# Changing a nanobody against a DUF6869 protein

The target was a DUF6869 domain-containing protein from Pseudomonadota.

Target sequence: MDSYDRWKQLGRPVGYLMECWLAAQSPDPQVKEEYGWAFMEPVDDARDNPERAWEYILFAANDPRFSGHHMGVMAAGALEDLLSHHGPAFIDLVEKEAQTNPRFAWMLGGVWKFQMSDEIWNRVQAVWNRRGWDGTPAEVL

Starting nanobody, numbered sequentially rather than by an antibody scheme: QVQLVESGGGLVQAGGSLRLSCAASGFTDPIINMAWYRQAPGKEREWVAAIIVPFDFTKYADSVKGRFTISRDNAKNTVYLQMNSLKPEDTAVYYCYVNALGSYWGQGTQVTVSA

Folding the sequences together gives this model.
């Protein structure tokens, strides 16, 4: 039974997916083939099941096994897409999290406007931490 | 030392094609994503297309979807933008962008599409 089938069998737990997502970052082609499905799930959910995508994003922000690189990949993928497709529904949660979670505020600094409305984009920029993303050293994380 | 070397810009007639290249070197941090942005005179720099490492997941601005293709050579850290069916509205300076726990910009290459 491959990891995708096992995840489904277990009822699609967030933690299991995020373990597979971390494994998918391996340069080993066989490992990437086994776990590559887990990379796409947060991206697809950012459009189609945004409450789930939010859970994956928060998991990455709160688990110390996720490096700055991992958070950057999550920011450029699922977080940016969530705000582009569902900005009005999530911007209050994003602001609240950024004000109370330094790792999330830093991850948020890695997003770009994409298809966000000007309002959503302005609100994101008001609460993010751009350190590192703007060319200065990222000393936190 | 980080270097981004862009090439492939030029003058082309509407309906024509160009291929932009950007060779990225000197990075000590893993690349998170690579992208192309553009800036027309008097306008903000806007995102055009992006490719997210490690699975080469691609994204496109609606204005270029179906006409432009972003790709990369994994072994060379080189990103490409194949631009087909070019329109005068595509006239801009095109910038290579690399995110590797920091934002790195190329010098830009001019693309001019004549009617």
């Amino acid at each position: 039974m491959d990891s995708y089938d096992r995840w489904k069998q277990l009822g699609r737990p967030v933690g299991y997916l995020m373990e597979c997502w971390l494994a998918a970052q391996s340069p080993d082609p066989q490992v990437k083939e086994e776990y590559g499905w887990a990379f796409m799930e947060p991206v697809d959910d950012a459009r189609d099941n945004p409450e789930r995508a939010w859970e994956y994003i928060l998991f990455a922000a709160n688990d110390p096994r996720f490096s700055g690189h991992h958070m950057g990949v999550m920011a450029a993928g699922a977080l940016e897409d969530l705000l582009s497709h569902h900005g009005p529904a999530f911007i209050d949660l994003v602001e609240k999290e950024a004000q109370t979670n330094p790792r999330f505020a830093w991850m948020l600094g890695g997003v770009w406007k994409f298809q966000m409305s000007d309002e959503i984009w302005n609100r994101v920029q008001a609460v993010w931490n751009r350190r590192g993303w703007d060319g200065t050293p990222a000393e936190v994380l | 030392q980080v270097q981004l070397v862009e090439s492939g810009g030029g003058l082309v007639q509407a309906g024509g094609s160009l291929r932009l290249s950007c060779a990225a070197s000197g990075f000590t941090d893993p690349i998170i994503n690579m992208a192309w942005y553009r800036q027309a005179p008097g306008k903000e720099r806007e995102w055009v297309a992006a490719i997210i490492v490690p699975f080469d997941f691609t994204k496109y601005a609606d204005s270029v979807k179906g006409r432009f293709t972003i790709s990369r050579d994994n072994a060379k850290n080189t990103v490409y933008l194949q631009m087909n069916s070019l329109k005068p509205e595509d006239t801009a300076v095109y910038y290579c962008y690399v995110n590797a726990l920091g934002s790195y910009w190329g010098q830009g290459t001019q693309v001019t599409v004549s009617a």

All structures and outcomes here were predicted by computation, not measured.

## The CDR1 and CDR2 loops

The first design put lysine in place of Asn33 in CDR1 and threonine in place of Ile52 in CDR2. Ile52 had packed against target Ala76, which Asn33 only grazed. The design ranked far worse than the starting nanobody, which remained the incumbent. No reliable complex emerged, perhaps because charge or polarity suited this nonpolar spot poorly.

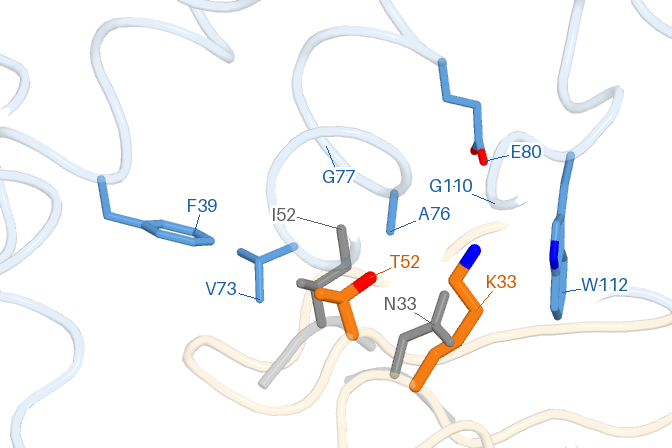
Lysine in place of Asn33 and threonine in place of Ile52 near target Ala76, with old side chains gray, new ones orange and target residues blue. Dashes in these pictures mark polar contacts in a single prediction; the discussion ignores those that don't recur across predictions.

The next design paired valine in place of Ile32 with threonine in place of Ile52, the neighbor of target Ala76. In CDR1, Ile32 had rested against target His69, Gly72, Val73 and Trp133. This pair also ranked far worse and could not be placed confidently. Both changes trimmed hydrophobic surface, and either could have been responsible.

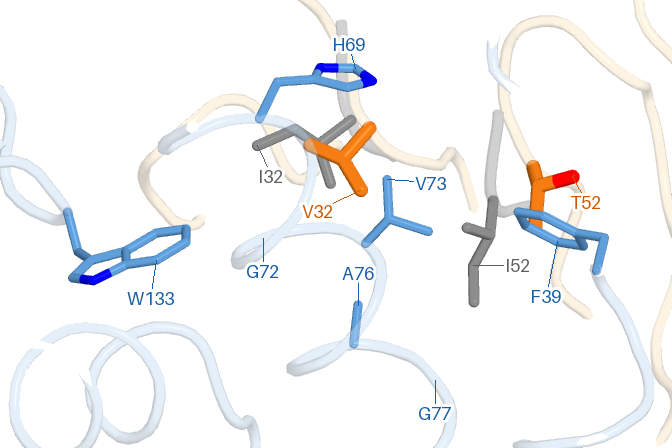
Valine in place of Ile32 and threonine in place of Ile52, near target Val73 and Ala76.

Histidine in place of Ile32 altered the contact around target Val73 on its own. The result ranked far worse, with no dependable binding geometry. A polar ring was probably a poor substitute for an aliphatic side chain against this helix.

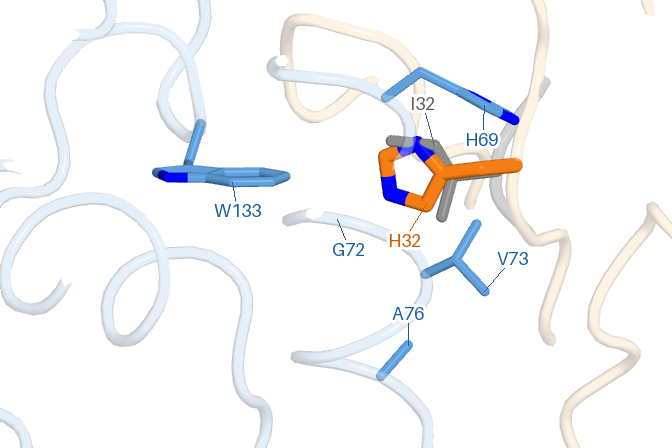
Histidine in place of Ile32, beside target His69, Gly72 and Val73.

Another design combined proline in place of Ile32, on that same helix, with proline in place of Val53, a CDR2 residue lacking steady contacts. It ranked worse. Pro32 made no lasting contact, while Pro53 brushed target Phe39, His69 and Val73. Binder Asn33 gained a hydrogen bond to the backbone of target Gly72 and, with binder Ala35, packed against target Trp112. These gains apparently could not offset the lost isoleucine packing or stiffer loops.

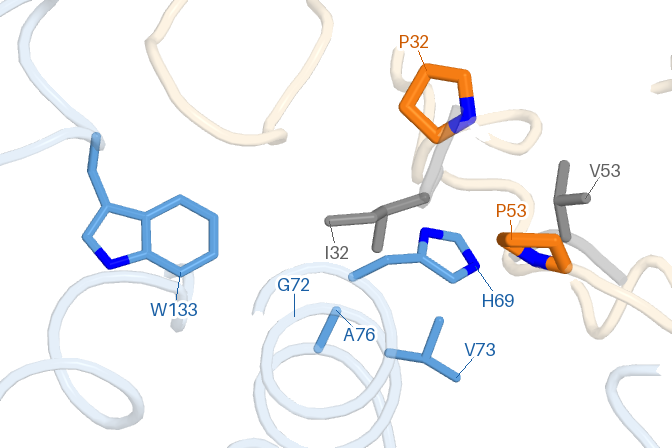
Prolines in place of Ile32 and Val53, near target His69, Gly72 and Val73.

Histidine in place of Ile31, which had skimmed target His69, came with isoleucine in place of the unengaged Val53. The design ranked far worse and gave no trustworthy complex. The sparse original contacts did not explain so large a drop.

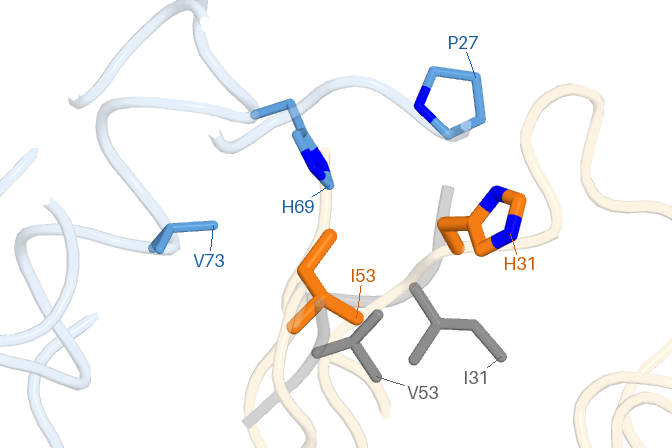
Histidine in place of Ile31 and isoleucine in place of Val53, near target Pro27, His69 and Val73.

## CDR3 and the target's Trp133 loop

In CDR3, proline went in place of Gly102, which had lightly touched target Gly132 and Trp133. This design ranked better and became the incumbent. Pro102 lay against target Gly135, where the absence of a side chain leaves the backbone accessible. Its ring may also have steadied CDR3.

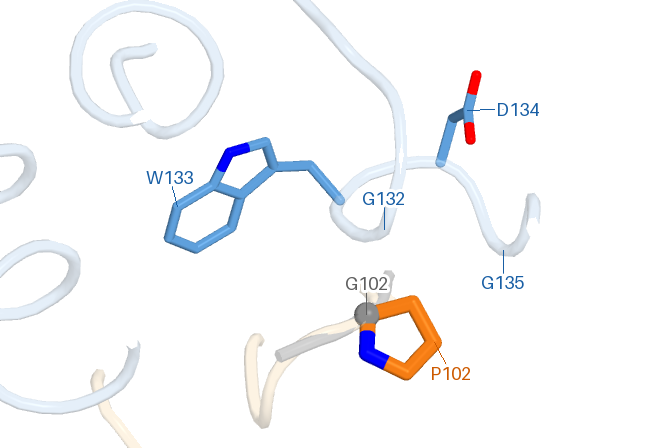
Proline in place of Gly102, alongside target Gly132 through Gly135.

Next door, glycine went in place of Ser103, whose backbone had hydrogen-bonded to that of target Trp133. The change ranked better and was carried forward with Pro102. The backbone bond survived, although binder Asn99 lost its packing on target Trp133. The contacts did not explain the gain, but glycine may have eased the backbone beside the rigid proline.

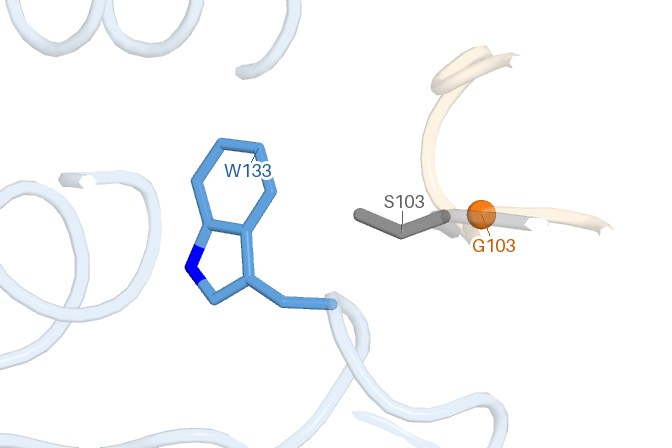
Glycine in place of Ser103, beside target Trp133.

## Along the target's helices

Valine in place of Ile52 shortened the side chain resting on target Ala76. The design ranked about the same, so the incumbent kept isoleucine. Valine preserved the contact, and binder Pro54 gained packing against target Phe39. Since threonine is close to valine in size, any harm it had done earlier probably came from its polarity.

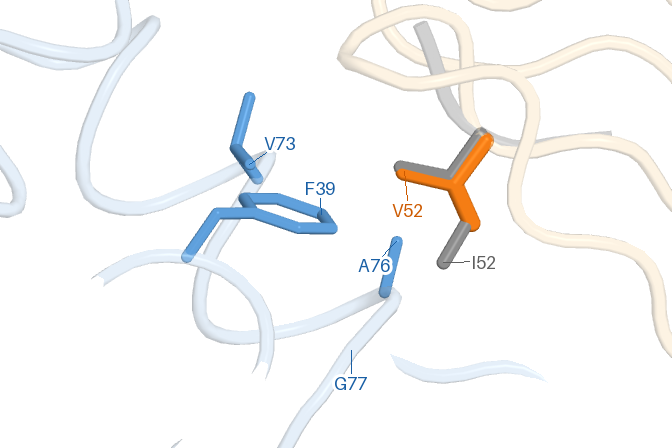
Valine in place of Ile52, near target Phe39 and Ala76.

With lysine in place of Ile52, again facing target Ala76, the nanobody ranked far worse. Its position on the target became uncertain. A long, charged side chain was probably costly to bury where compact hydrophobic ones had fitted.

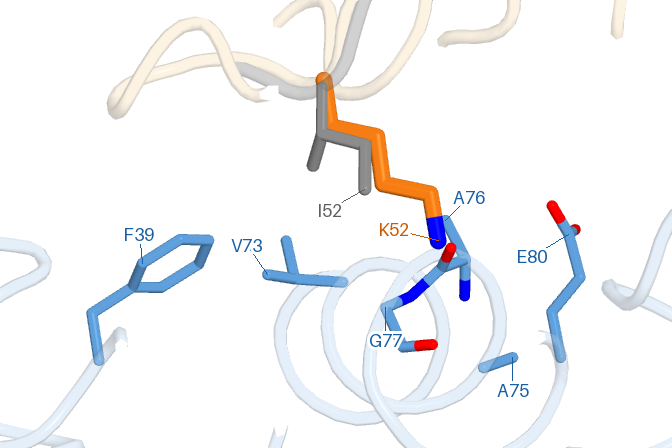
Lysine in place of Ile52, overlaid on the incumbent's pose near target Val73, Ala76 and Glu80.

Tryptophan in place of Pro30 was tried with arginine in place of Lys59. Pro30, in CDR1, had leaned on target His69. Lys59, in CDR2, had formed salt bridges with target Glu80 and Asp81, hydrogen-bonded to the backbone of target Ala76 and packed against target Phe114. The pair ranked far worse. Yet Arg59 kept all those interactions, while Trp30 touched target Gln25, His69 and His70 and made a backbone hydrogen bond to that same His69. The contacts offered no explanation, a reminder that a busier interface need not rank better.

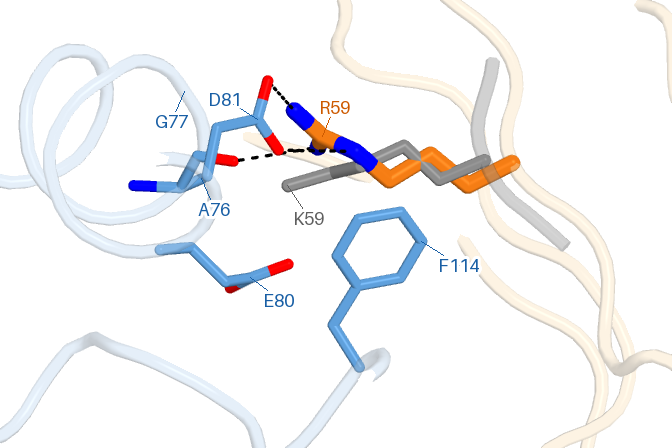
Arginine in place of Lys59, near target Glu80, Asp81 and Phe114.

Serine in place of Phe55 removed a CDR2 ring that had lain against target Ala24, Lys32, Gly36 and Phe39. This design ranked worse. Ser55 retained only target Phe39. Elsewhere, binder Ile31 and Pro54 gained backbone hydrogen bonds to target His69 and Lys32, respectively, and binder Ile32 packed against target Trp133. These seemingly could not replace the ring's broad nonpolar coverage.

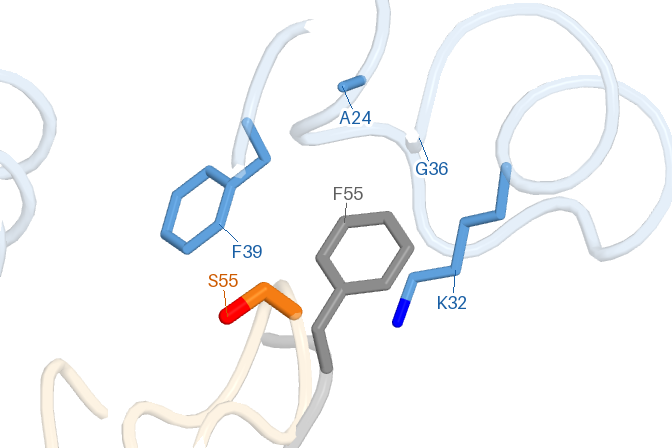
Serine in place of Phe55, near target Ala24, Lys32, Gly36 and Phe39.

## Around the target's Trp106 and Trp133

Back in CDR3, proline in place of Asn99 accompanied glycine in place of Leu101. Asn99 had grazed target Trp112 and Trp133, while Leu101 had nestled against target Gly68, Trp106, Gly132 and Trp133. The combination ranked far worse, yielding no convincing complex. Lost leucine packing, a loop distorted by proline, or both could have been the cause.

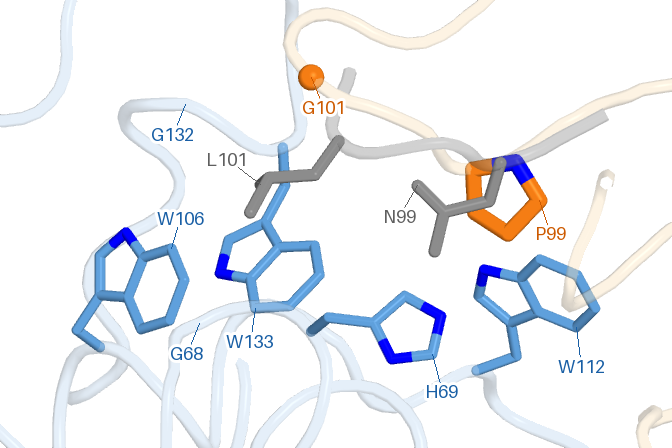
Proline in place of Asn99 and glycine in place of Leu101, overlaid on the incumbent's pose near target Trp106, Trp112 and Trp133.

Lysine in place of Gly103 added a side chain at the backbone bond to target Trp133. It ranked worse than the incumbent. The bond held, and binder Lys103 and Ile32 both packed against that tryptophan, but the lysine sat close to target Arg130. Repulsion between the positive charges likely outweighed the added packing.

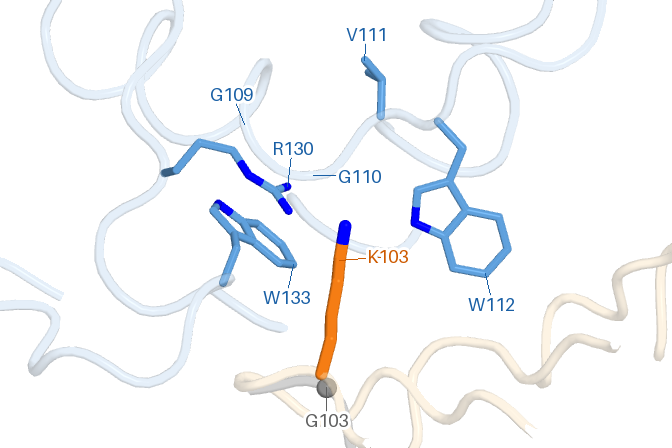
Lysine in place of Gly103, near target Arg130 and Trp133.

Glycine in place of Pro102 took away the ring resting on target Gly135. The reversal ranked far worse. Gly102 only skimmed target Gly132 and Trp133, and binder Leu101 lost its packing on the former, though binder Asn99 regained the latter. Consecutive glycines may have left CDR3 too flexible.

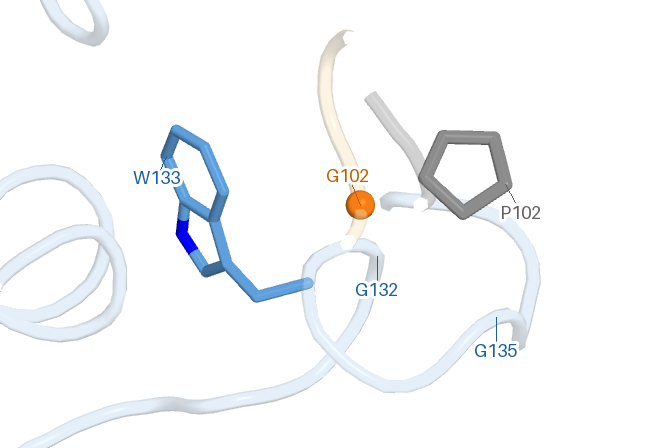
Glycine in place of Pro102, near target Gly132, Trp133 and Gly135.

Serine in place of Asp29, a CDR1 residue with no persistent contact, was combined with isoleucine in place of Leu101, which had touched target Gly68, Trp106, Gly132 and Trp133. The design ranked better and took over as the incumbent. Ser29 remained unengaged, and Ile101 kept all those partners except target Gly68. Binder Pro54 and Asn99 gained packing on target Phe39 and Trp133, respectively, while binder Phe55 lost target Ala24. Isoleucine's branching or the removal of a negative charge may have helped, but neither change was tested alone.

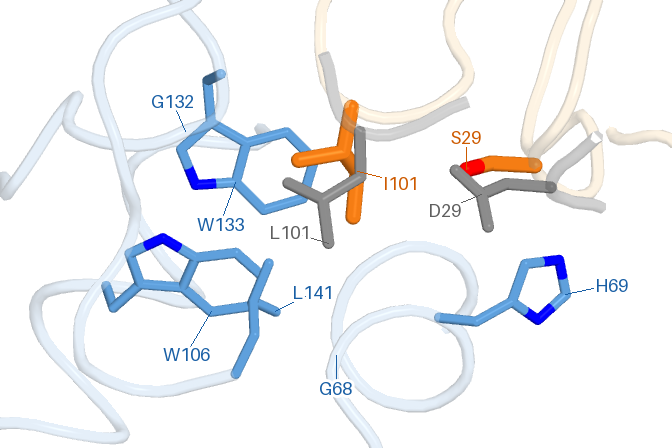
Serine in place of Asp29 and isoleucine in place of Leu101, with target His69, Trp106 and Trp133.

## The whole interface

That incumbent was the best design overall. Carrying Ser29, Ile101, Pro102 and Gly103, it ranked far better than the starting nanobody and had a confidently predicted interface.

Final sequence: QVQLVESGGGLVQAGGSLRLSCAASGFTSPIINMAWYRQAPGKEREWVAAIIVPFDFTKYADSVKGRFTISRDNAKNTVYLQMNSLKPEDTAVYYCYVNAIPGYWGQGTQVTVSA

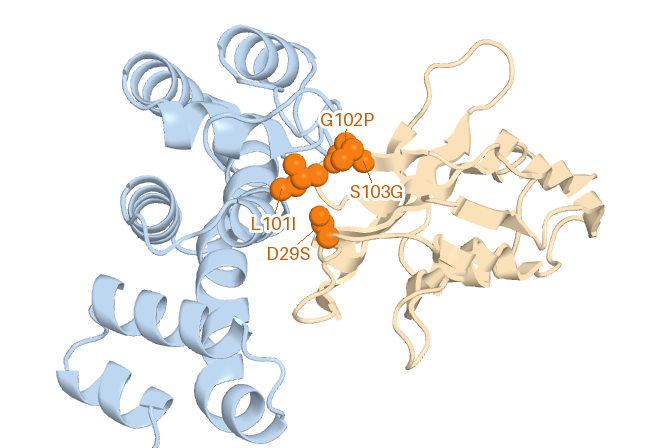
The final complex, with the target pale blue, the binder pale orange and side chains that differ from the start as orange spheres.

Against the target's helices, the predictions favored hydrophobic binder residues: isoleucine at 32, isoleucine or valine at 52, and phenylalanine at 55, which ended up with binder Phe57 against target Met40 and Val43. Binder Lys59 complemented target Glu80 and Asp81, and framework Trp47 covered target Trp112 and Phe114, though no design isolated their contributions.

Along the target's Trp133 loop, the predictions favored a branched hydrophobic residue at binder position 101, proline at 102 and glycine at 103. They disfavored histidine at 32, lysine at 52, a small polar residue at 55, glycine at 102 and positive charge near target Arg130. Side chains that suited the local shape and charge appeared to matter more than extra contacts.